# Fitting a minibinder to an N-acetyltransferase domain

The binder covered a patch where a strand near the target's N-terminus lies beside a group of aromatic and aliphatic side chains, with a lysine close by. The target was the N-acetyltransferase domain of the probable glutamine-hydrolyzing GMP synthase from Helicobacter hepaticus.

Target sequence: VFLRPYTQADFAALHKIVSDKETMYAWGQGFSKKQSQEWLDKQLAHYQQYGFGIWAIIEKQSGAIIGNAGLNHTEISLKGKTQKIVEIGYLLHRDFWGKGYGSEVARMCVKYGFETLGLEEVYCLIKEDNTASIKVAKRLEMQKVGEYPKPYKGKKISHLVFRLEKK

Starting binder, 64 residues: MSEEARRELERELERLRRYYQRRHGFPVIGAEPAEKARVYLEFLRAKGLRDDYERLRRAYERAR

Co-folded model of the target and the binder:
Amino acid sequence: VFLRPYTQADFAALHKIVSDKETMYAWGQGFSKKQSQEWLDKQLAHYQQYGFGIWAIIEKQSGAIIGNAGLNHTEISLKGKTQKIVEIGYLLHRDFWGKGYGSEVARMCVKYGFETLGLEEVYCLIKEDNTASIKVAKRLEMQKVGEYPKPYKGKKISHLVFRLEKK
Amino acid sequence: MSEEARRELERELERLRRYYQRRHGFPVIGAEPAEKARVYLEFLRAKGLRDDYERLRRAYERAR
């Protein structure tokens, strides 16, 4: 796979992925068209502001968008203190699970963060029942540094906070 | 493809990355030069950047 920025022309492909309820299980539900468009606009703005963000995952054989992966500025609260972090994350359409793509794109994002962005550390926020993503974080040798109740659809959902420092 | 043509393509891709990345958020990660060139060509075409498009297209075709 490789990663490239989304464009407005990618809306239909993006929506097909993020409207799928099973694919979006960890987020509670699939996106409406309005939510998909708002997400896309947010990523395009993030690219303009920072030069990076959440990108489209391209399967090389088909040229198809199969998910999202990248780096994102966010804020979390750890030990009662708000901190600004760079989070890495990915989402694969359910048809592409179990093929090693999650580990592959996570490694690509870590490498980009350390080597191109010059980051000293990156984080993952992983829902505590998401065992597949926890395994990826462990394969990357990330360290659990806390928990954070992340706001999501009017609820707070506990997330494990993993951190990887640049060696 | 010849080594010279490959190096020329890589130079053009890097030139375009440096010039456009800050302005447009233009990284392509994990792609081979040919894959990256196809993404950049579509971007340049969509933006009407004809001189950069033709320059990259020629380098891409020579390296293909």
């Amino acid at each position: 796979v490789f990663l490239r920025p989304y464009t407005q022309a990618d809306f239909a492909a993006l929506h097909k992925i993020v409207s799928d309820k099973e694919t979006m299980y960890a987020w509670g539900q699939g996106f409406s068209k309005k939510q998909s468009q708002e997400w896309l606009d947010k990523q395009l703005a993030h690219y303009q502001q920072y030069g990076f963000g959440i990108w489209a995952i391209i399967e090389k054989q088909s040229g198809a968008i199969i998910g999202n992966a990248g780096l994102n500025h966010t804020e979390i609260s750890l030990k009662g203190k708000t901190q600004k972090i760079v989070e890495i994350g990915y989402l694969l359409h359910r048809d592409f699970w179990g093929k090693g793509y999650g580990s592959e794109v996570a490694r690509m994002c870590v490498k980009y963060g350390f080597e191109t962005l010059g980051l000293e550390e990156v984080y993952c926020l992983i829902k505590e029942d998401n065992t597949a993503s926890i395994k990826v974080a462990k394969r990357l040798e990330m360290q659990k540094v806390g928990e954070y109740p992340k706001p999501y659809k009017g609820k707070k959902i506990s997330h494990l906070v993993f951190r990887l420092e640049k060696k | 493809m010849s080594e010279e043509a490959r190096r020329e393509l890589e130079r053009e891709l890097e030139r375009l990355r440096r010039y456009y990345q800050r302005r447009h958020g233009f990284p392509v990660i994990g792609a081979e030069p040919a894959e990256k060139a196809r993404v950049y060509l579509e971007f340049l075409r969509a933006k009407g950047l004809r001189d950069d498009y033709e320059r990259l297209r020629r380098a891409y075709e020579r390296a293909r």

All structures and binding changes here were computed, not measured.

A binder loop ran across the patch, with Ile29 making a backbone hydrogen bond to target Leu3. From the binder's first helix, Gln21 hydrogen-bonded to target Tyr112, while the second helix covered target Phe2. Each trial was built on and compared with the baseline, meaning the best design so far.

## The middle of the loop

Trial 1 put phenylalanine in place of Ile29, which had rested against target Leu3, Trp55, Met108 and Tyr112. This seemed to hurt predicted binding. The variant could not be placed reliably on the target, perhaps because the ring was too bulky for the site.

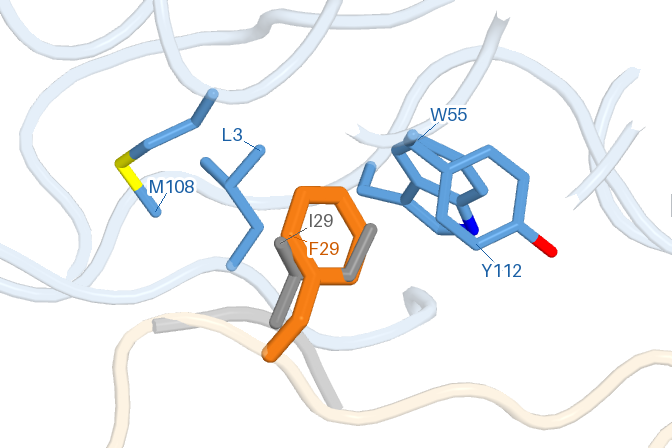
Phenylalanine (orange) in place of binder Ile29 (gray), with target Leu3, Trp55, Met108 and Tyr112 in blue. In every panel, a dashed line is a polar contact in that particular model; only those that persist from model to model count as bonds in the text.

Trial 2 put leucine in place of both Ile29 and Pro27, the latter having touched target Trp55 and Tyr112. My reading of the prediction was that binding hardly changed. Leu27 kept both aromatic partners, and Leu29 lost only target Met108, suggesting that similar nonpolar side chains could do much the same job.

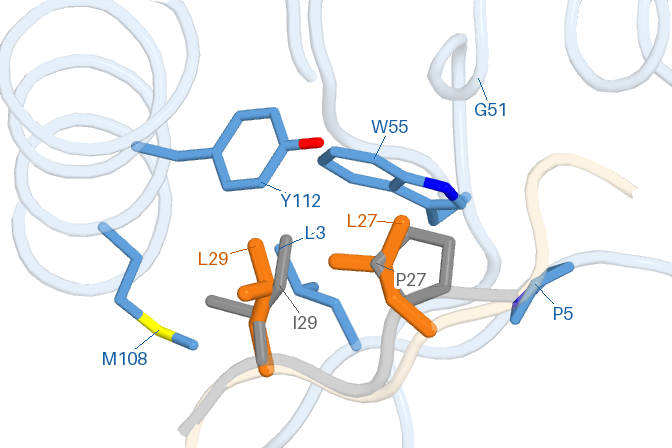
Leucines in place of binder Pro27 and Ile29, with target Leu3, Trp55, Met108 and Tyr112.

Trial 3 combined glutamate in place of Ile29 with serine in place of Ala31, which had leaned on target Phe2. This variant was predicted to bind far worse. Its position on the target was uncertain. Burying a charge among nonpolar residues was the likely cost, although the serine may have contributed.

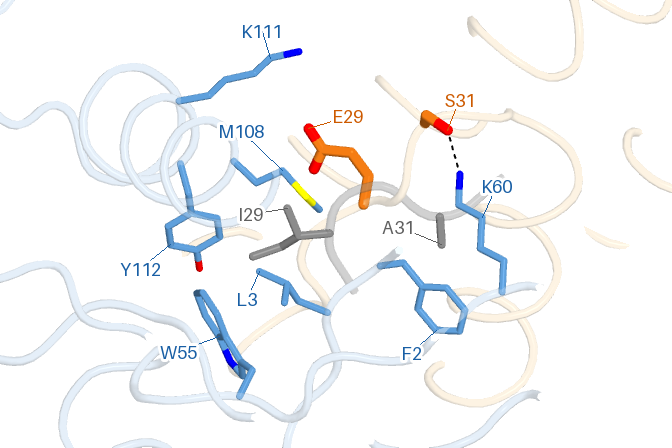
Glutamate in place of binder Ile29 and serine in place of Ala31, with target Phe2, Leu3, Trp55 and Tyr112.

Trial 4 paired valine in place of Ile29 with serine in place of Glu35, which had touched target Phe2 and formed a salt bridge with target Lys60. Computed affinity worsened. No dependable arrangement emerged. Both substitutions shortened contacting side chains, so either could have been responsible.

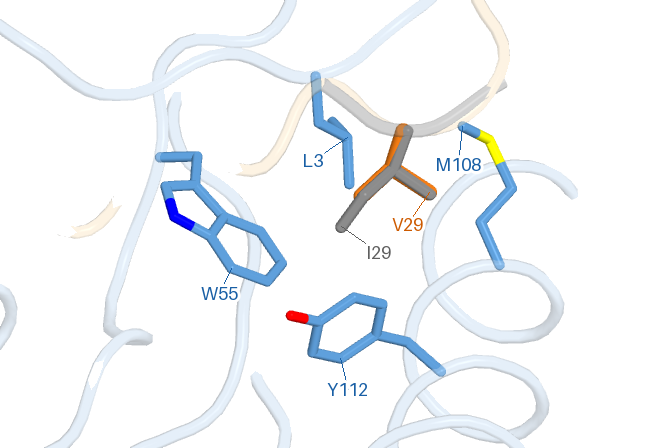
Valine in place of binder Ile29, with target Leu3, Trp55, Met108 and Tyr112.

## The flanks of the patch

Trial 5 put isoleucine in place of His24, a loop residue that grazed target Tyr47 and Gln48. This seemed not to matter for predicted binding. Ile24 had no consistent partner, and the histidine had probably contributed little.

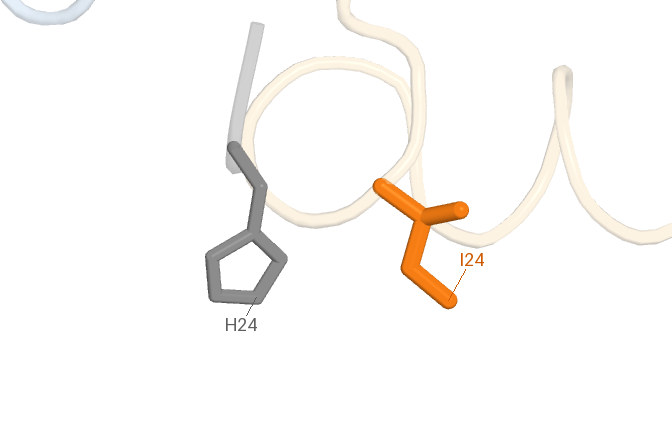
Isoleucine in place of binder His24, with the old binder overlaid on the new pose.

Trial 6 put tryptophan in place of Val39, which sat in the second helix against target Phe2 and Arg4. I read the prediction as weaker binding. The complex was poorly defined, plausibly because the large indole could not fit between helix and target.

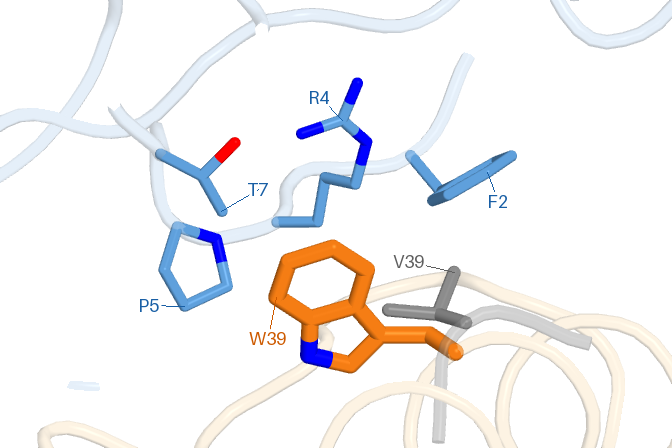
Tryptophan in place of binder Val39, with target Phe2, Arg4, Pro5 and Thr7.

## Along the loop

Trial 7 put leucine in place of Val28, which lay against target Phe2. The modelled interface bound about as well as before. Leu28 touched target Arg4 instead, and binder Pro27 picked up target Pro5, apparently an even trade.

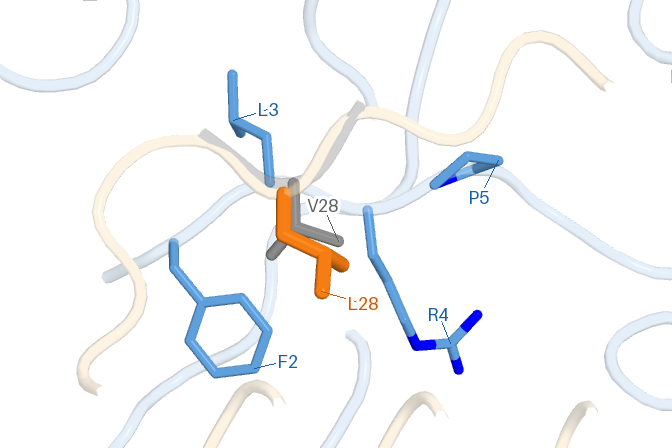
Leucine in place of binder Val28, with target Phe2, Leu3, Arg4 and Pro5.

Trial 8 put phenylalanine in place of Gly30, whose backbone hydrogen-bonded to target Lys60. Predicted affinity fell. There was no trustworthy placement to inspect, but glycine allows close approaches and backbone angles that phenylalanine may have prevented.

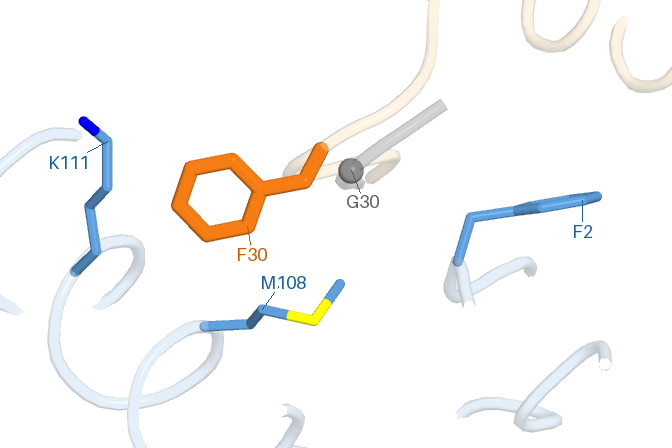
Phenylalanine in place of binder Gly30, with target Phe2, Met108 and Lys111.

Trial 9 put serine in place of Pro27, removing the ring that met target Trp55 and Tyr112. Modelled binding seemed largely unaffected. Ser27 hydrogen-bonded to that tyrosine, which may have offset the lost packing.

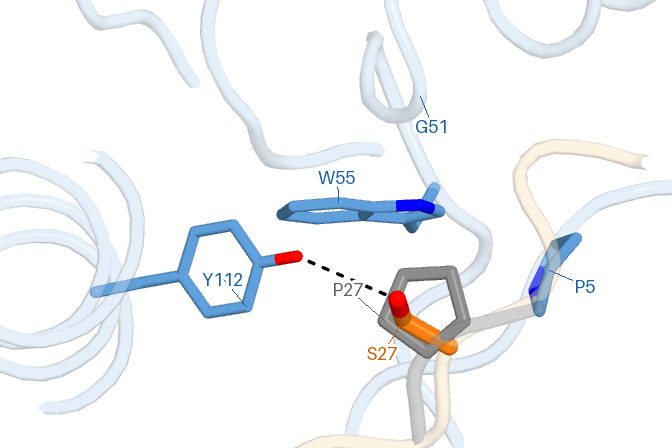
Serine in place of binder Pro27, with target Pro5, Gly51, Trp55 and Tyr112.

## The rim near target Gln48

Trial 10 put lysine in place of Arg23, a loop residue that only brushed target Gln48. I took the prediction to mean essentially unchanged binding. Lysine kept both the charge and the glancing contact, which probably explained the tie.

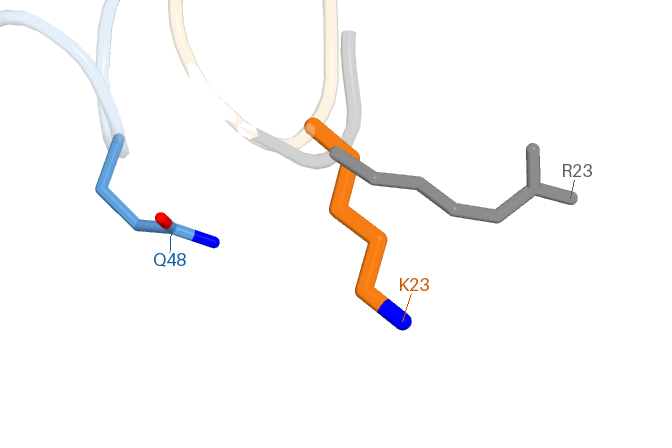
Lysine in place of binder Arg23, with target Gln48.

Trial 11 put glutamine in place of His24, at the fringe of target Tyr47 and Gln48. The variant was expected to bind about the same. Gln24 just skimmed the tyrosine, again suggesting that this position carried little load.

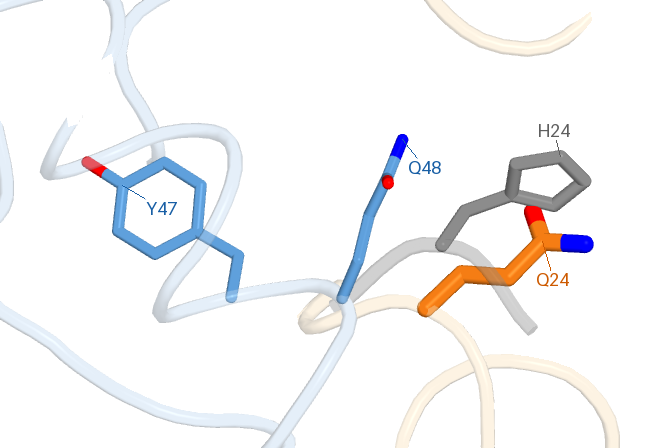
Glutamine in place of binder His24, with target Tyr47 and Gln48.

## Around target Phe2 and Lys60

Trial 12 put asparagine in place of Val28, a neighbor of target Phe2. Computed affinity dropped, and the binder had no well-defined position. Since leucine had been tolerated, this site probably preferred a nonpolar side chain to an amide that is costly to strip of water.

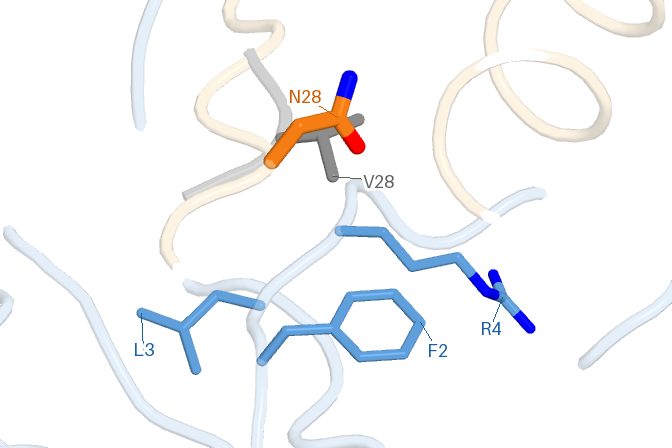
Asparagine in place of binder Val28, with target Phe2, Leu3 and Arg4.

Trial 13 put aspartate in place of Glu35, shortening the side chain that reached target Phe2 and Lys60. This seemed to make little difference to predicted binding. Asp35 still touched the phenylalanine but lost the lysine, so the salt bridge appeared dispensable.

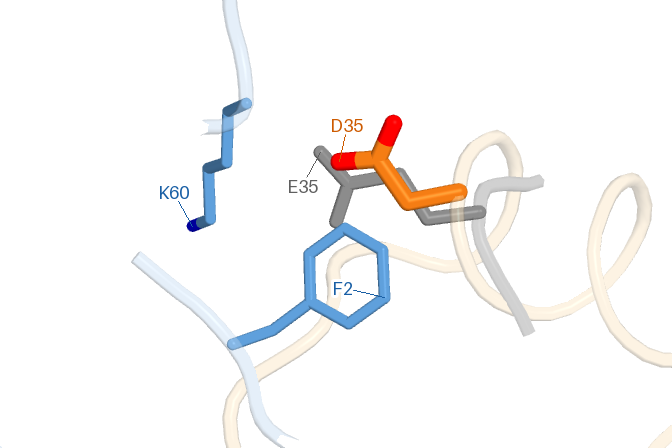
Aspartate in place of binder Glu35, with target Phe2 and Lys60.

Trial 14 put tryptophan in place of Gly30, the backbone partner of target Lys60. Going by the prediction, binding weakened. As with phenylalanine, no reliable complex emerged, consistent with too little room or a strained loop.

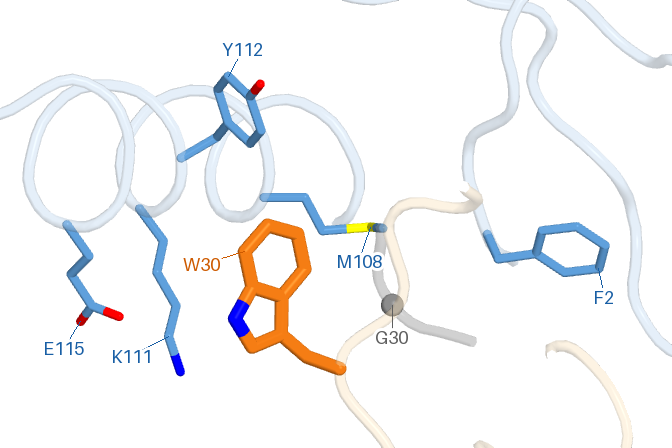
Tryptophan in place of binder Gly30, with target Phe2, Met108, Lys111 and Tyr112.

## The loop over target Trp55 and Met108

Trial 15, still on the starting design, put valine in place of Pro27, beside target Trp55 and Tyr112. This variant was predicted to bind better and became the baseline. Val27 touched only the tryptophan, and binder Ile29 lost target Met108, so the contacts did not explain the gain.

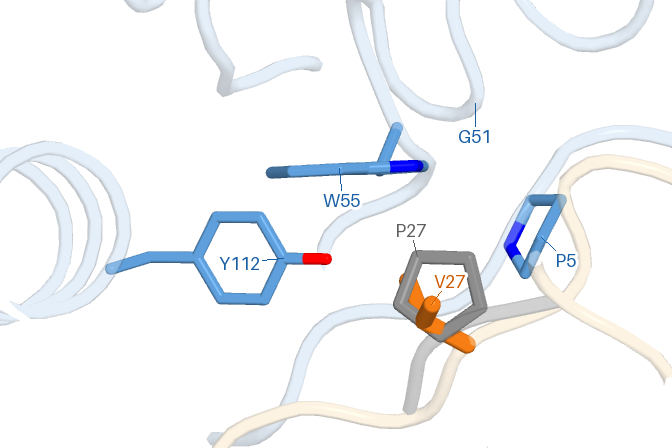
Valine in place of binder Pro27, with target Pro5, Gly51, Trp55 and Tyr112.

Trial 16 put methionine in place of Phe26, which touched target Pro5, and leucine in place of Ile29, which touched target Leu3, Trp55 and Tyr112. Predicted affinity improved, and both substitutions joined Val27 in the baseline. Each kept its predecessor's contacts, while binder Val27 now reached target Tyr112. The loop may have settled more snugly, but neither substitution could be credited alone.

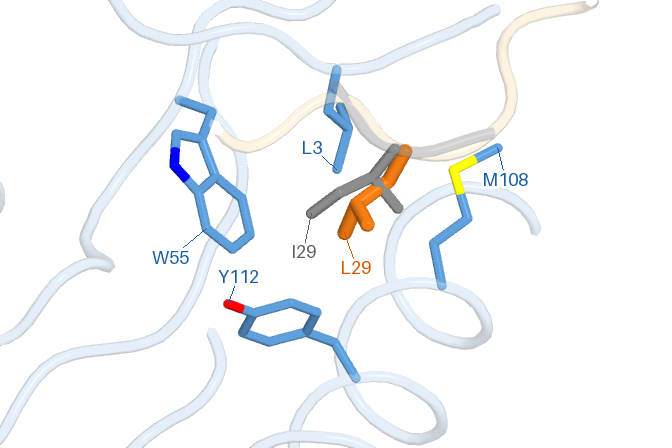
Leucine in place of binder Ile29, with target Leu3, Trp55, Met108 and Tyr112.

Trial 17 put alanine in place of Gly30, adding a methyl group where the backbone met target Lys60. This seemed to hurt predicted binding badly. The hydrogen bond disappeared, and Ala30 only grazed target Phe2 and Met108. Binder Ala31 lost target Phe2 and binder Val39 lost target Arg4. Meanwhile, binder Arg17 reached target Thr116, and binder Gln21 met target Gly51 and hydrogen-bonded to its backbone. Even a methyl group apparently shifted how the binder sat.

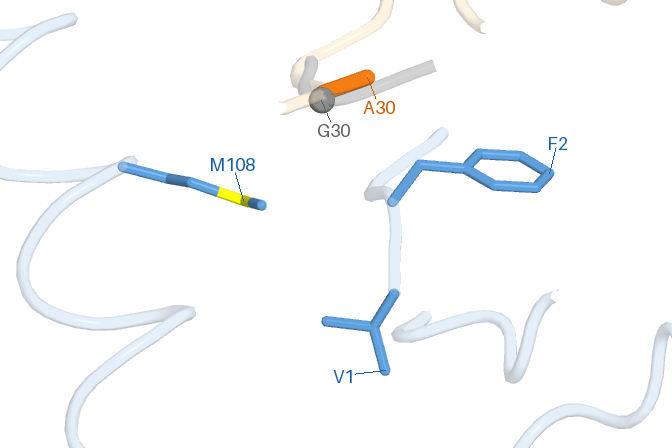
Alanine in place of binder Gly30, with target Val1, Phe2 and Met108.

## Polar contacts from the helices

Trial 18 put glutamate in place of Gln21, which in the current baseline only brushed target Gly51, Tyr112 and Thr116. I read the prediction as stronger binding, and the substitution was carried forward. Glu21 restored the hydrogen bond to target Tyr112, probably because a carboxylate is a stronger acceptor for a tyrosine hydroxyl than an amide is.

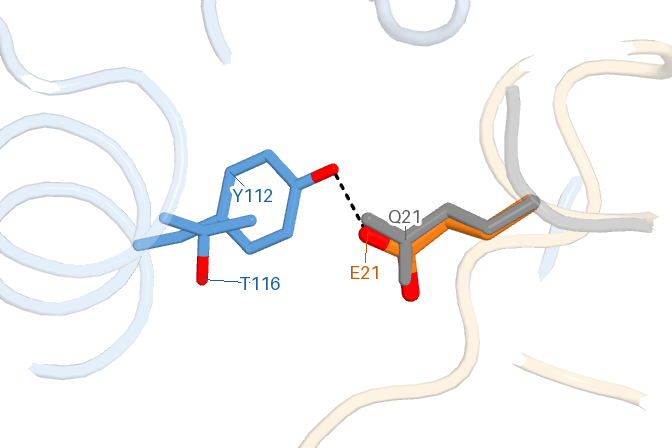
Glutamate in place of binder Gln21, with target Tyr112 and Thr116.

Trial 19 put lysine in place of Glu35, which touched target Phe2 and paired with target Lys60. Computed affinity worsened, so the glutamate stayed. Lys35 still touched both residues but lost the salt bridge, and binder Glu32 paired with the target lysine instead. Because aspartate had lost that bridge harmlessly on an earlier baseline, repulsion between positive charges was the likelier cause.

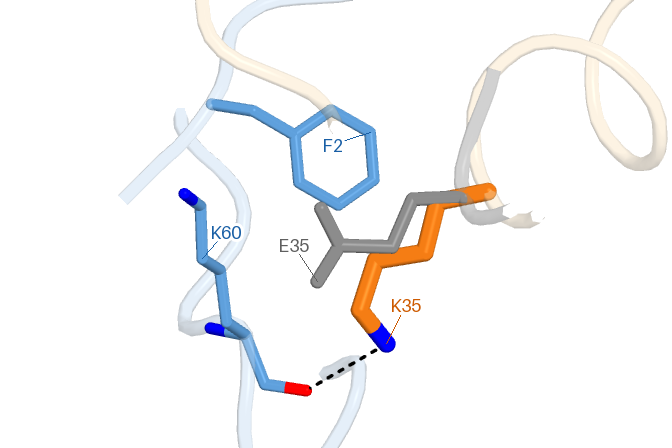
Lysine in place of binder Glu35, with target Phe2 and Lys60.

## The whole interface

The best design came from trial 18 and was predicted to bind far better than the start. It carried glutamate in place of Gln21, methionine in place of Phe26, valine in place of Pro27 and leucine in place of Ile29.

Final binder: MSEEARRELERELERLRRYYERRHGMVVLGAEPAEKARVYLEFLRAKGLRDDYERLRRAYERAR

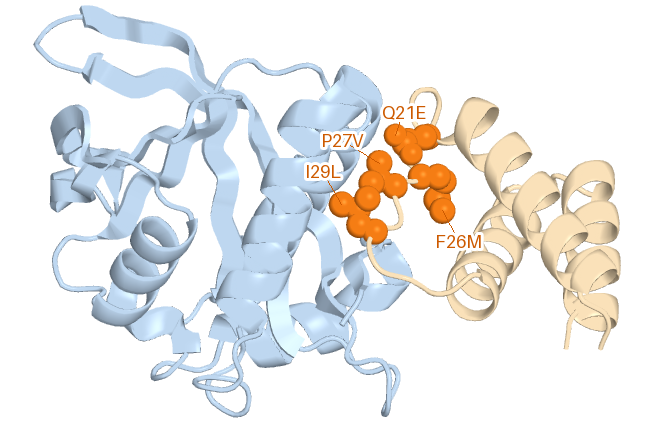
The final complex, with the target pale blue, the binder pale orange and the side chains that differ from the start as orange spheres.

The predictions favored a binder loop that paired its backbone with target Leu3 and laid aliphatic side chains over target Trp55 and Tyr112. On the binder, that meant valine at 27, valine or leucine at 28, leucine or isoleucine at 29, and glycine at 30. Around this core, they favored binder Glu21 bonding to target Tyr112, with compact Ala31 and Val39 and an acidic residue at binder position 35 covering target Phe2. Binder positions 23 and 24 tolerated the substitutions tried.

The predictions argued against adding even a small side chain at binder position 30, and against phenylalanine or probably a charge at 29, a polar amide at 28, tryptophan at 39 and a positive charge at 35.